User: How can a small helical binder grip a surface that mixes exposed hydrophobic side chains, open backbone groups and charges of both signs? The target is an AMP-binding enzyme from Microbispora, possibly just one domain of it.

Target: MRGQPGGAGSPGPCGGSRFPEIADSLVIDTGQLGREGRLLLFVTLAEGAELSGELVSRLRTALRTELSPRHVPDEIHVVPGIPRTLSGKKLEVPVRKILLGTPVEKAANPDAMANPEVLAHFTPQQ

Starting minibinder, 85 residues: PSREERLVRRFLRAARRAYERAKRALRRRDLRRARAFLRRLRGIKRKYERKLRRGEGEGLIDQKFEIVEDAMEELAEQIRELARQ

Folding the sequences together gives this model.
Amino acid sequence: MRGQPGGAGSPGPCGGSRFPEIADSLVIDTGQLGREGRLLLFVTLAEGAELSGELVSRLRTALRTELSPRHVPDEIHVVPGIPRTLSGKKLEVPVRKILLGTPVEKAANPDAMANPEVLAHFTPQQ
Amino acid sequence: PSREERLVRRFLRAARRAYERAKRALRRRDLRRARAFLRRLRGIKRKYERKLRRGEGEGLIDQKFEIVEDAMEELAEQIRELARQ
Repeated sequence: MRGQPGGAGSPGPCGGSRFPEIADSLVIDTGQLGREGRLLLFVTLAEGAELSGELVSRLRTALRTELSPRHVPDEIHVVPGIPRTLSGKKLEVPVRKILLGTPVEKAANPDAMANPEVLAHFTPQQ
Repeated sequence: PSREERLVRRFLRAARRAYERAKRALRRRDLRRARAFLRRLRGIKRKYERKLRRGEGEGLIDQKFEIVEDAMEELAEQIRELARQ
């Protein structure tokens, strides 16, 4: 099966055969220059899978050993899909803006997305 | 750490320094210095956009540029507000 372009760079440690429970993923850094933020991991689960405590432990261990302890997510969230452009690129910047409080209609253009309905599952962080 | 990780660290360190100096200038109501440090912050972003190949790397790299752009927007708004006083 052809891999999608977009979100290029090193594959996330939760992709591929290492984590068959994970169908898709997105990492967001809510940090600002004057203030520390949180590292959020959003996952879409493969059919029949659950975000069990065992899976969470495996994800955190893999991220710690393959990237660094600073890259272990503070939160892991299950969502029905990861927002992507029509060409398959992850909408990392628009999702970050939404999480920081930008209204959805200002952060993203639904006509340019493959799955605009999933944006409703991303809400501002406290 | 990889070459890319070292570049990102240098980028963010330089950006944070310029940002903090702009904030200090704003607290002192020094518009000239605040504007100068905002221009420096913009220059830092442009320099590292070339070195890190924004849009071609990992999604976290693009997010680091967004963090800096947010700071630039914040500083620009604060400068405009102070200039109205």

Expert: It has to cover the greasy patches while offering partners to any polar groups it buries. All structures and binding effects here come from computation, with nothing measured in an experiment.

User: The first step is Q63N. In the binder's third helix, Q63 hydrogen-bonds to the backbone of target V27 and D29 and touches I28, E92 and R96. What happens?

Expert: Binding is predicted to weaken, so the starting design remains the current lead. Asparagine keeps the backbone bonds but loses target E92 and R96, probably because it is shorter.

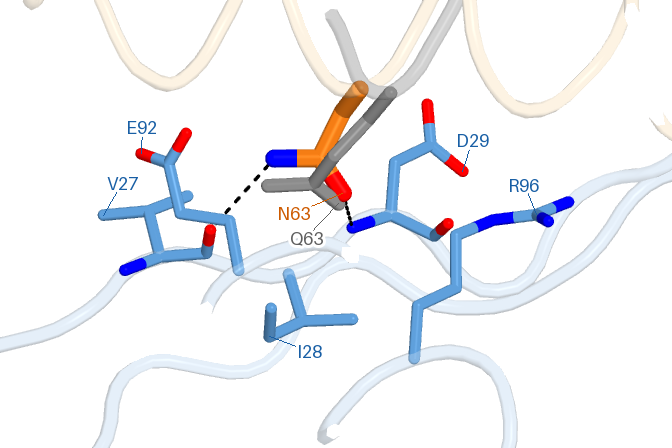
Q63N beside target V27, I28, D29, E92 and R96, with the old side chain gray, the new orange and the target blue. In every panel, a dashed line is a polar contact in that particular model; the description keeps to bonds found in a majority of the models.

User: What about R42E, in the second helix, where the arginine has no lasting target contact?

Expert: Predicted affinity is essentially unchanged, and the substitution is not kept. Glutamate also stays clear of the target, which may explain why the charge reversal matters little.

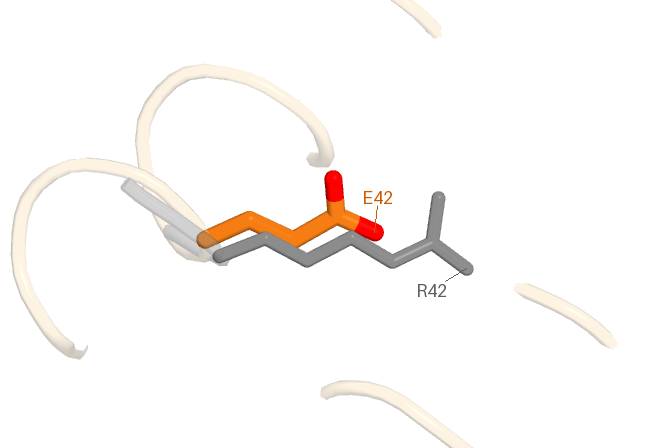
R42E, with no target residue near enough to draw.

User: Suppose Q63N comes with K64Y, E66A and Q78R. Binder K64 forms a salt bridge with target D29, E66 pairs with target K97 and touches V93, and Q78 has no partner.

Expert: That scores far below the current lead. Tyrosine only grazes target D29, while alanine touches V93 and R96. Losing those salt bridges is a plausible cause, though no substitution can be singled out.

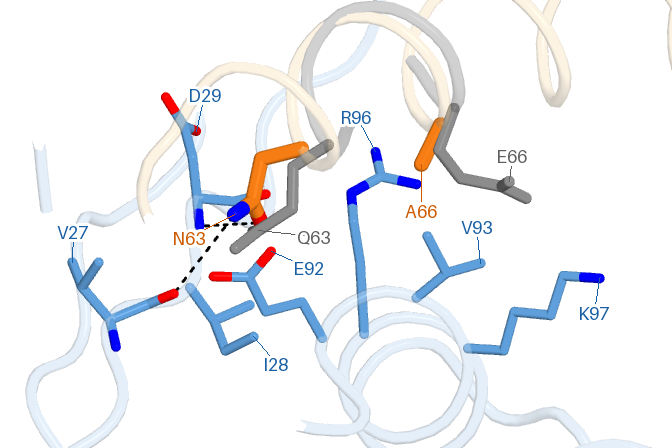
Q63N and E66A near target V27, D29, V93, R96 and K97.

User: And E58L, at a loop position without a stable target contact?

Expert: It scores about level, so the current lead stands. Leucine finds no steady partner either, and apparently has little to bury itself against.

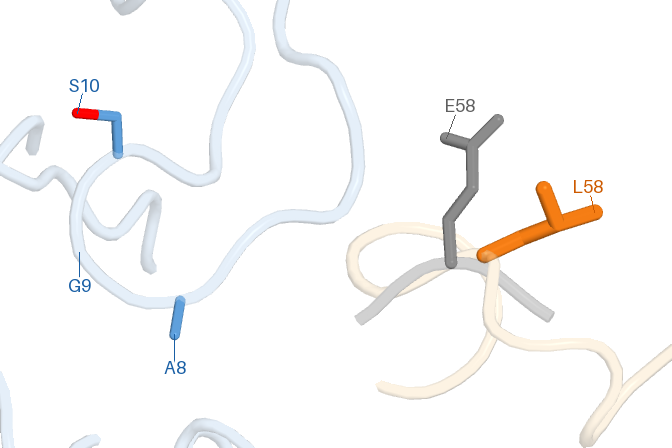
E58L with target A8, G9 and S10.

User: Next come R16E, Q63N and E66Q. R16, in the first helix, hydrogen-bonds to the backbone of target L33; Q63 and E66 have their original contacts.

Expert: This is a better predicted binder, and all three substitutions carry forward. The binder shifts: E16 meets target G34, Q66 hydrogen-bonds to target E92, and binder L60 settles against target L39 and H71. Neutral glutamine may suit the acidic E92 better than glutamate does. N63 keeps its backbone bonds, but since it scores lower alone, the gain seems to need its companions.

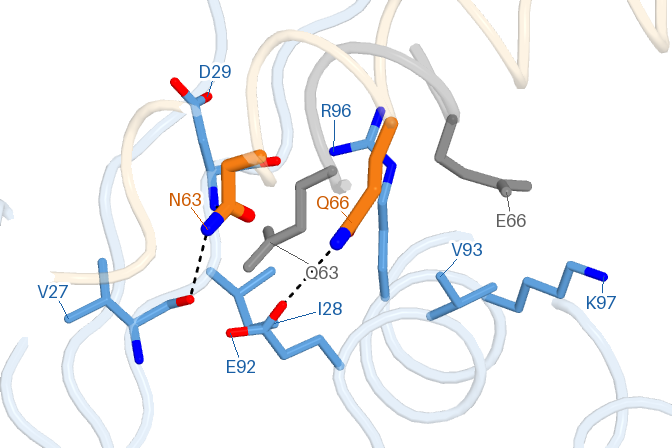
Q63N and E66Q near target V27, D29, E92 and V93.

User: Now D62E, N63D and Q66E? Binder D62 sits near the like-charged target E92, N63 bonds to the V27 and D29 backbone, and Q66 bonds to E92.

Expert: Predicted binding is much weaker, and no reliable placement emerges. Possibly the added acids are repelled by target D29 and E92. Aspartate also lacks asparagine's ability to donate side-chain hydrogen bonds.

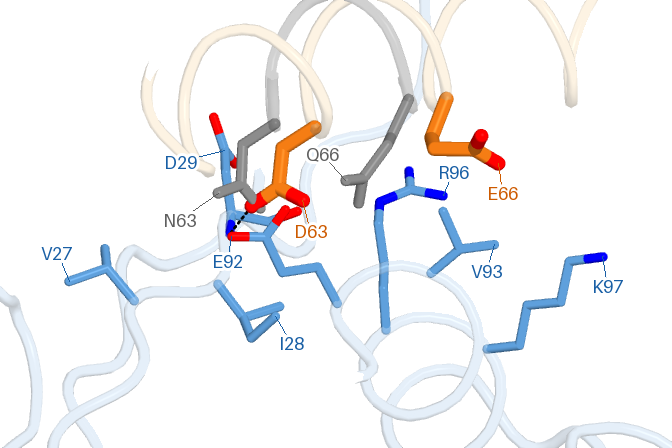
N63D and Q66E near target V27, D29 and E92.

User: How does R9D fare? R9, in the first helix, starts out near target R70 but has no steady contact in the current lead.

Expert: It is expected to enhance affinity and joins the current lead. D9 forms a salt bridge with target R70, while binder E5 gains target S68 and R70, and binder E58 reaches target H71. Replacing a like charge with an opposite one probably draws this helix in.

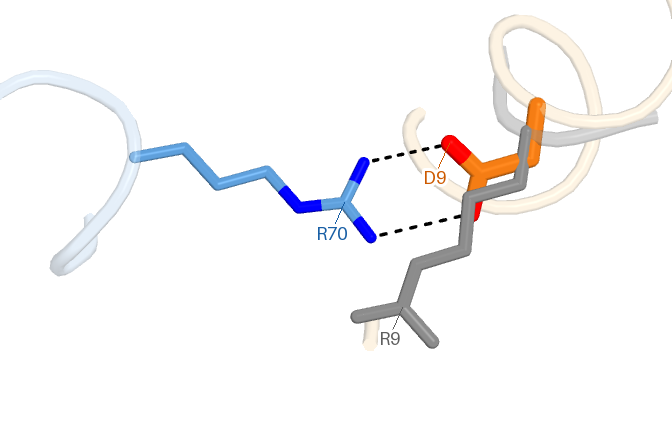
R9D beside target R70.

User: Consider L31T, L60F, N63D and I67Q. Binder L31 is off the interface, L60 rests on target L39 and H71, N63 holds the target backbone, and I67 lies against target D29 and G31 through L33.

Expert: The result is a far poorer predicted binder, whose position is uncertain. With the hydrophobic contacts and the backbone-binding amide altered together, the cause cannot be separated.

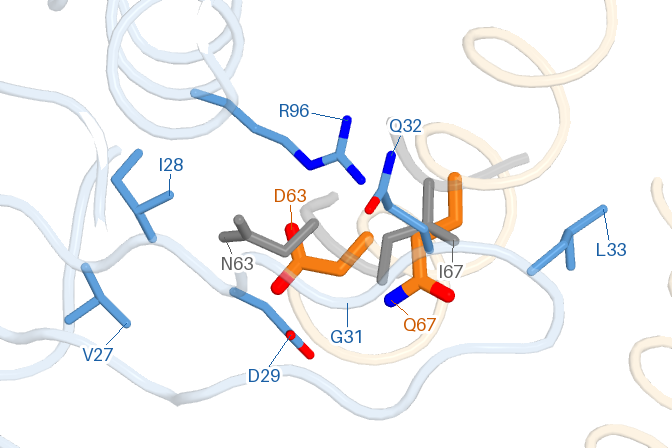
I67Q and N63D near target V27, D29, G31, Q32 and L33.

User: What of E16I, E58T, N63F and Q66K? At present E16 touches target G34, E58 target L67 and H71, N63 the V27 and D29 backbone, and Q66 target E92, V93 and R96.

Expert: They are expected to reduce affinity sharply, and the binder cannot be placed with confidence. Phenylalanine cannot supply N63's hydrogen bonds, which is one possible explanation among several.

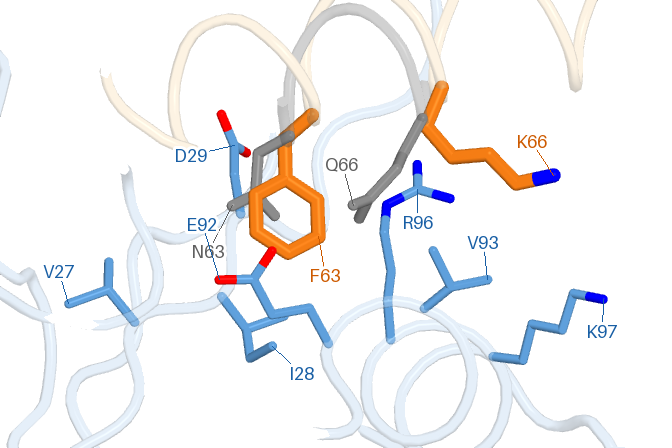
N63F and Q66K near target V27, D29, E92 and R96.

User: And K64Y by itself, replacing the lysine paired with target D29?

Expert: It scores far below the current lead. Tyrosine only brushes D29, the binder shifts, and its E5 loses target S68 and R70. This single substitution suggests that the salt bridge helps hold the whole arrangement.

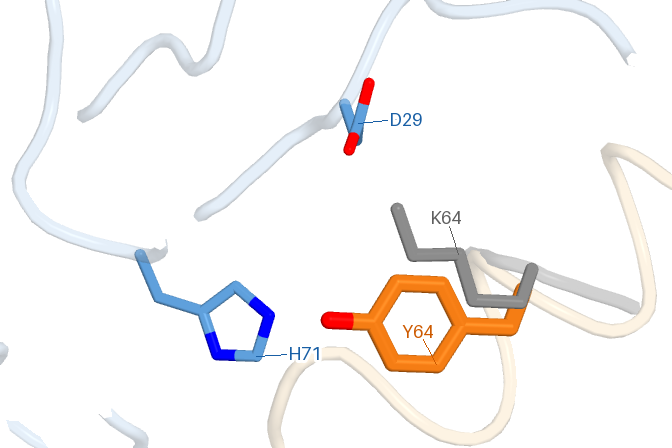
K64Y near target D29 and H71.

User: Then there are E5D, D9R, E16Q and L60S. E5 contacts target S68 and R70, D9 pairs with R70, E16 touches target G34, and L60 covers target L39 and H71.

Expert: These are predicted to weaken binding greatly. D5 pairs with target R70 and Q16 keeps G34, but R9 has no partner and S60 loses L39. Undoing the charge match at 9 and shrinking the leucine probably both contribute.

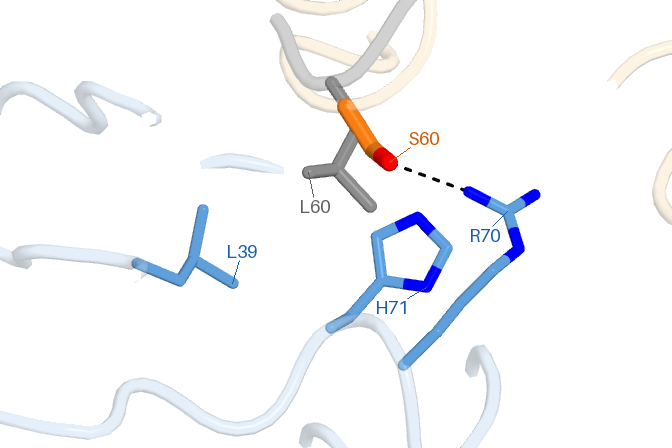
L60S near target L39, R70 and H71.

User: How about P1E, E5Q and N63V? The binder's terminal P1 skims target R70, E5 contacts S68 and R70, and N63 bonds to the target backbone.

Expert: This is a poorer predicted binder. E1 has no partner, Q5 hardly reaches target R70, and in a shifted pose V63 lies against target E92 and V93. The lost hydrogen bonds at 5 and 63 may account for it.

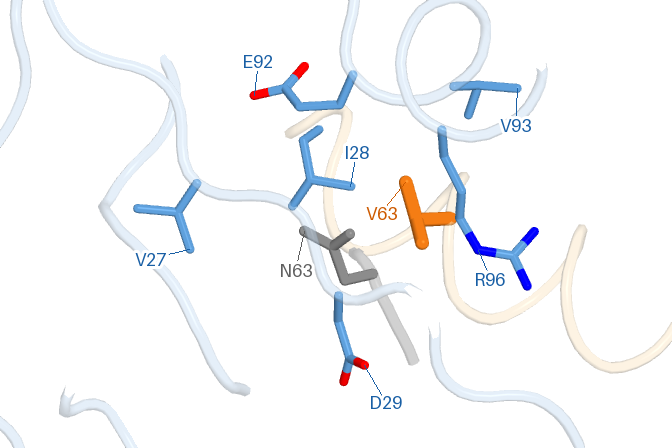
N63V near target V27, D29, E92 and V93.

User: Take G43A, N63S and I67Q. G43 is away from the target, N63 has its backbone bonds, and I67 covers the stretch ending at target L33.

Expert: Expected affinity falls steeply. A43 makes no contact, and serine, seemingly too short, only skims target D29. Q67 bonds to the backbone of target G31 but gives up L33, perhaps a poor trade for hydrophobic burial.

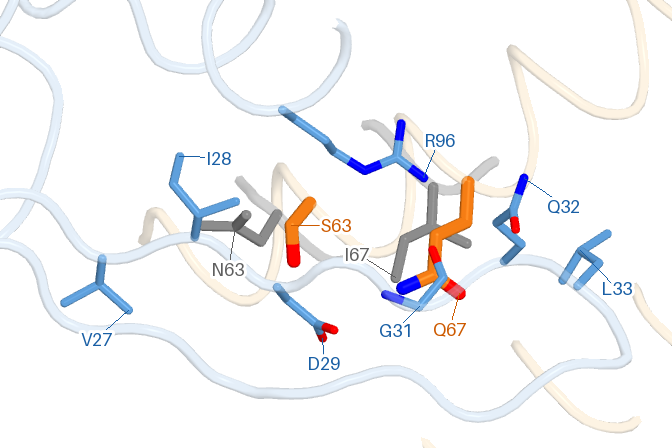
I67Q and N63S near target D29, G31, Q32 and L33.

User: What do L31I, E58D, M72E and Q78E do? Only E58 has steady contacts, touching target L67 and hydrogen-bonding to H71.

Expert: They are predicted to strengthen binding, and all four enter the current lead. D58 keeps the H71 bond and meets target R2; the other three remain off the interface. Binder E5 trades target S68 for a salt bridge with R70. The shorter loop acid may fit better, but its share is not isolated.

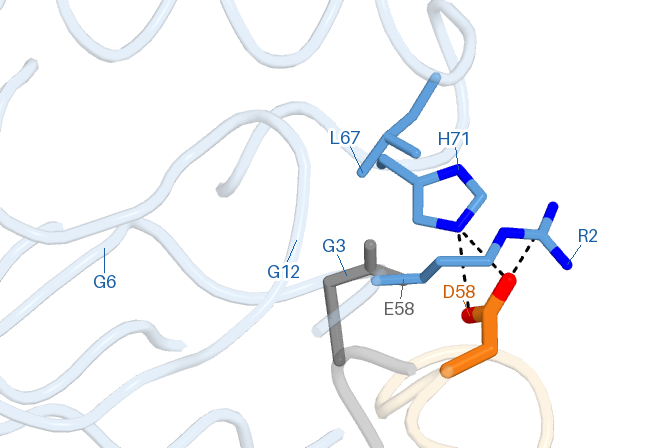
E58D near target R2, L67 and H71.

User: And D58E, Q66E, I67Q and E72M? D58 contacts target R2 and H71, Q66 target E92 and V93, I67 the stretch through target L33, and E72 nothing.

Expert: That combination scores far below the current lead. E58 pairs with target R2 but loses H71, E66 loses the E92 bond, and Q67 again leaves L33 for the G31 backbone. M72 touches nothing. The new polar contacts apparently cannot repay the losses.

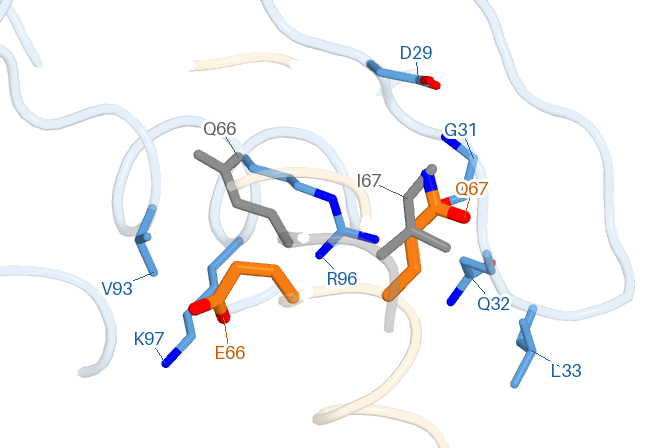
I67Q and Q66E near target G31, L33, V93 and R96.

User: What about E5V, D9Q, D70S and E73D? Binder E5 and D9 pair with target R70, binder D70 pairs with target R96, and E73 lightly touches target K97.

Expert: A large drop in affinity is predicted. The binder shifts, V5 meets target L67, Q9 and D73 lack partners, and S70 keeps a hydrogen bond to target R96. Stripping the counter-charges from these arginines is the likely cost.

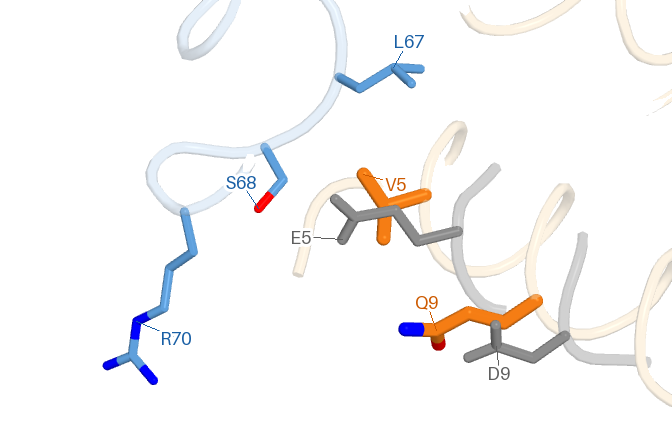
E5V and D9Q near target L67, S68 and R70.

User: Which design comes out best, and what does this target want?

Expert: The best carries R9D, R16E, L31I, E58D, Q63N, E66Q, M72E and Q78E. It is a far better predicted binder than the start, with a confidently modelled interface.

Final sequence: PSREERLVDRFLRAAERAYERAKRALRRRDIRRARAFLRRLRGIKRKYERKLRRGEGDGLIDNKFQIVEDAEEELAEEIRELARQ

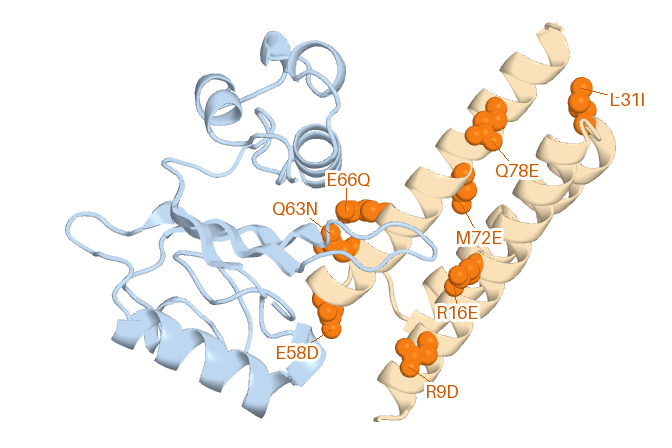
The final complex, with the target pale blue, the binder pale orange and side chains that differ from the start as orange spheres.

The predictions favor a hydrophobic center framed by matched polar groups. Binder I67, A15, Y19 and A71 surround target L33, and binder L60 covers target L39 and H71. An amide at 63 bonds to the backbone of target V27 and D29, with asparagine favored only alongside E16 and Q66, the latter a neutral partner for target E92. Lysine at 64 pairs with target D29. Acids at binder 5 and 9 face target R70, one at 70 faces R96, and aspartate at 58 meets R2 and H71.

Single substitutions give the clearest support for D9 and K64. The remaining cautions rest on combined changes: avoid polar residues at 60 or 67, non-amides at 63, extra acid near target D29 and E92, and removal of the acids facing the target's arginines.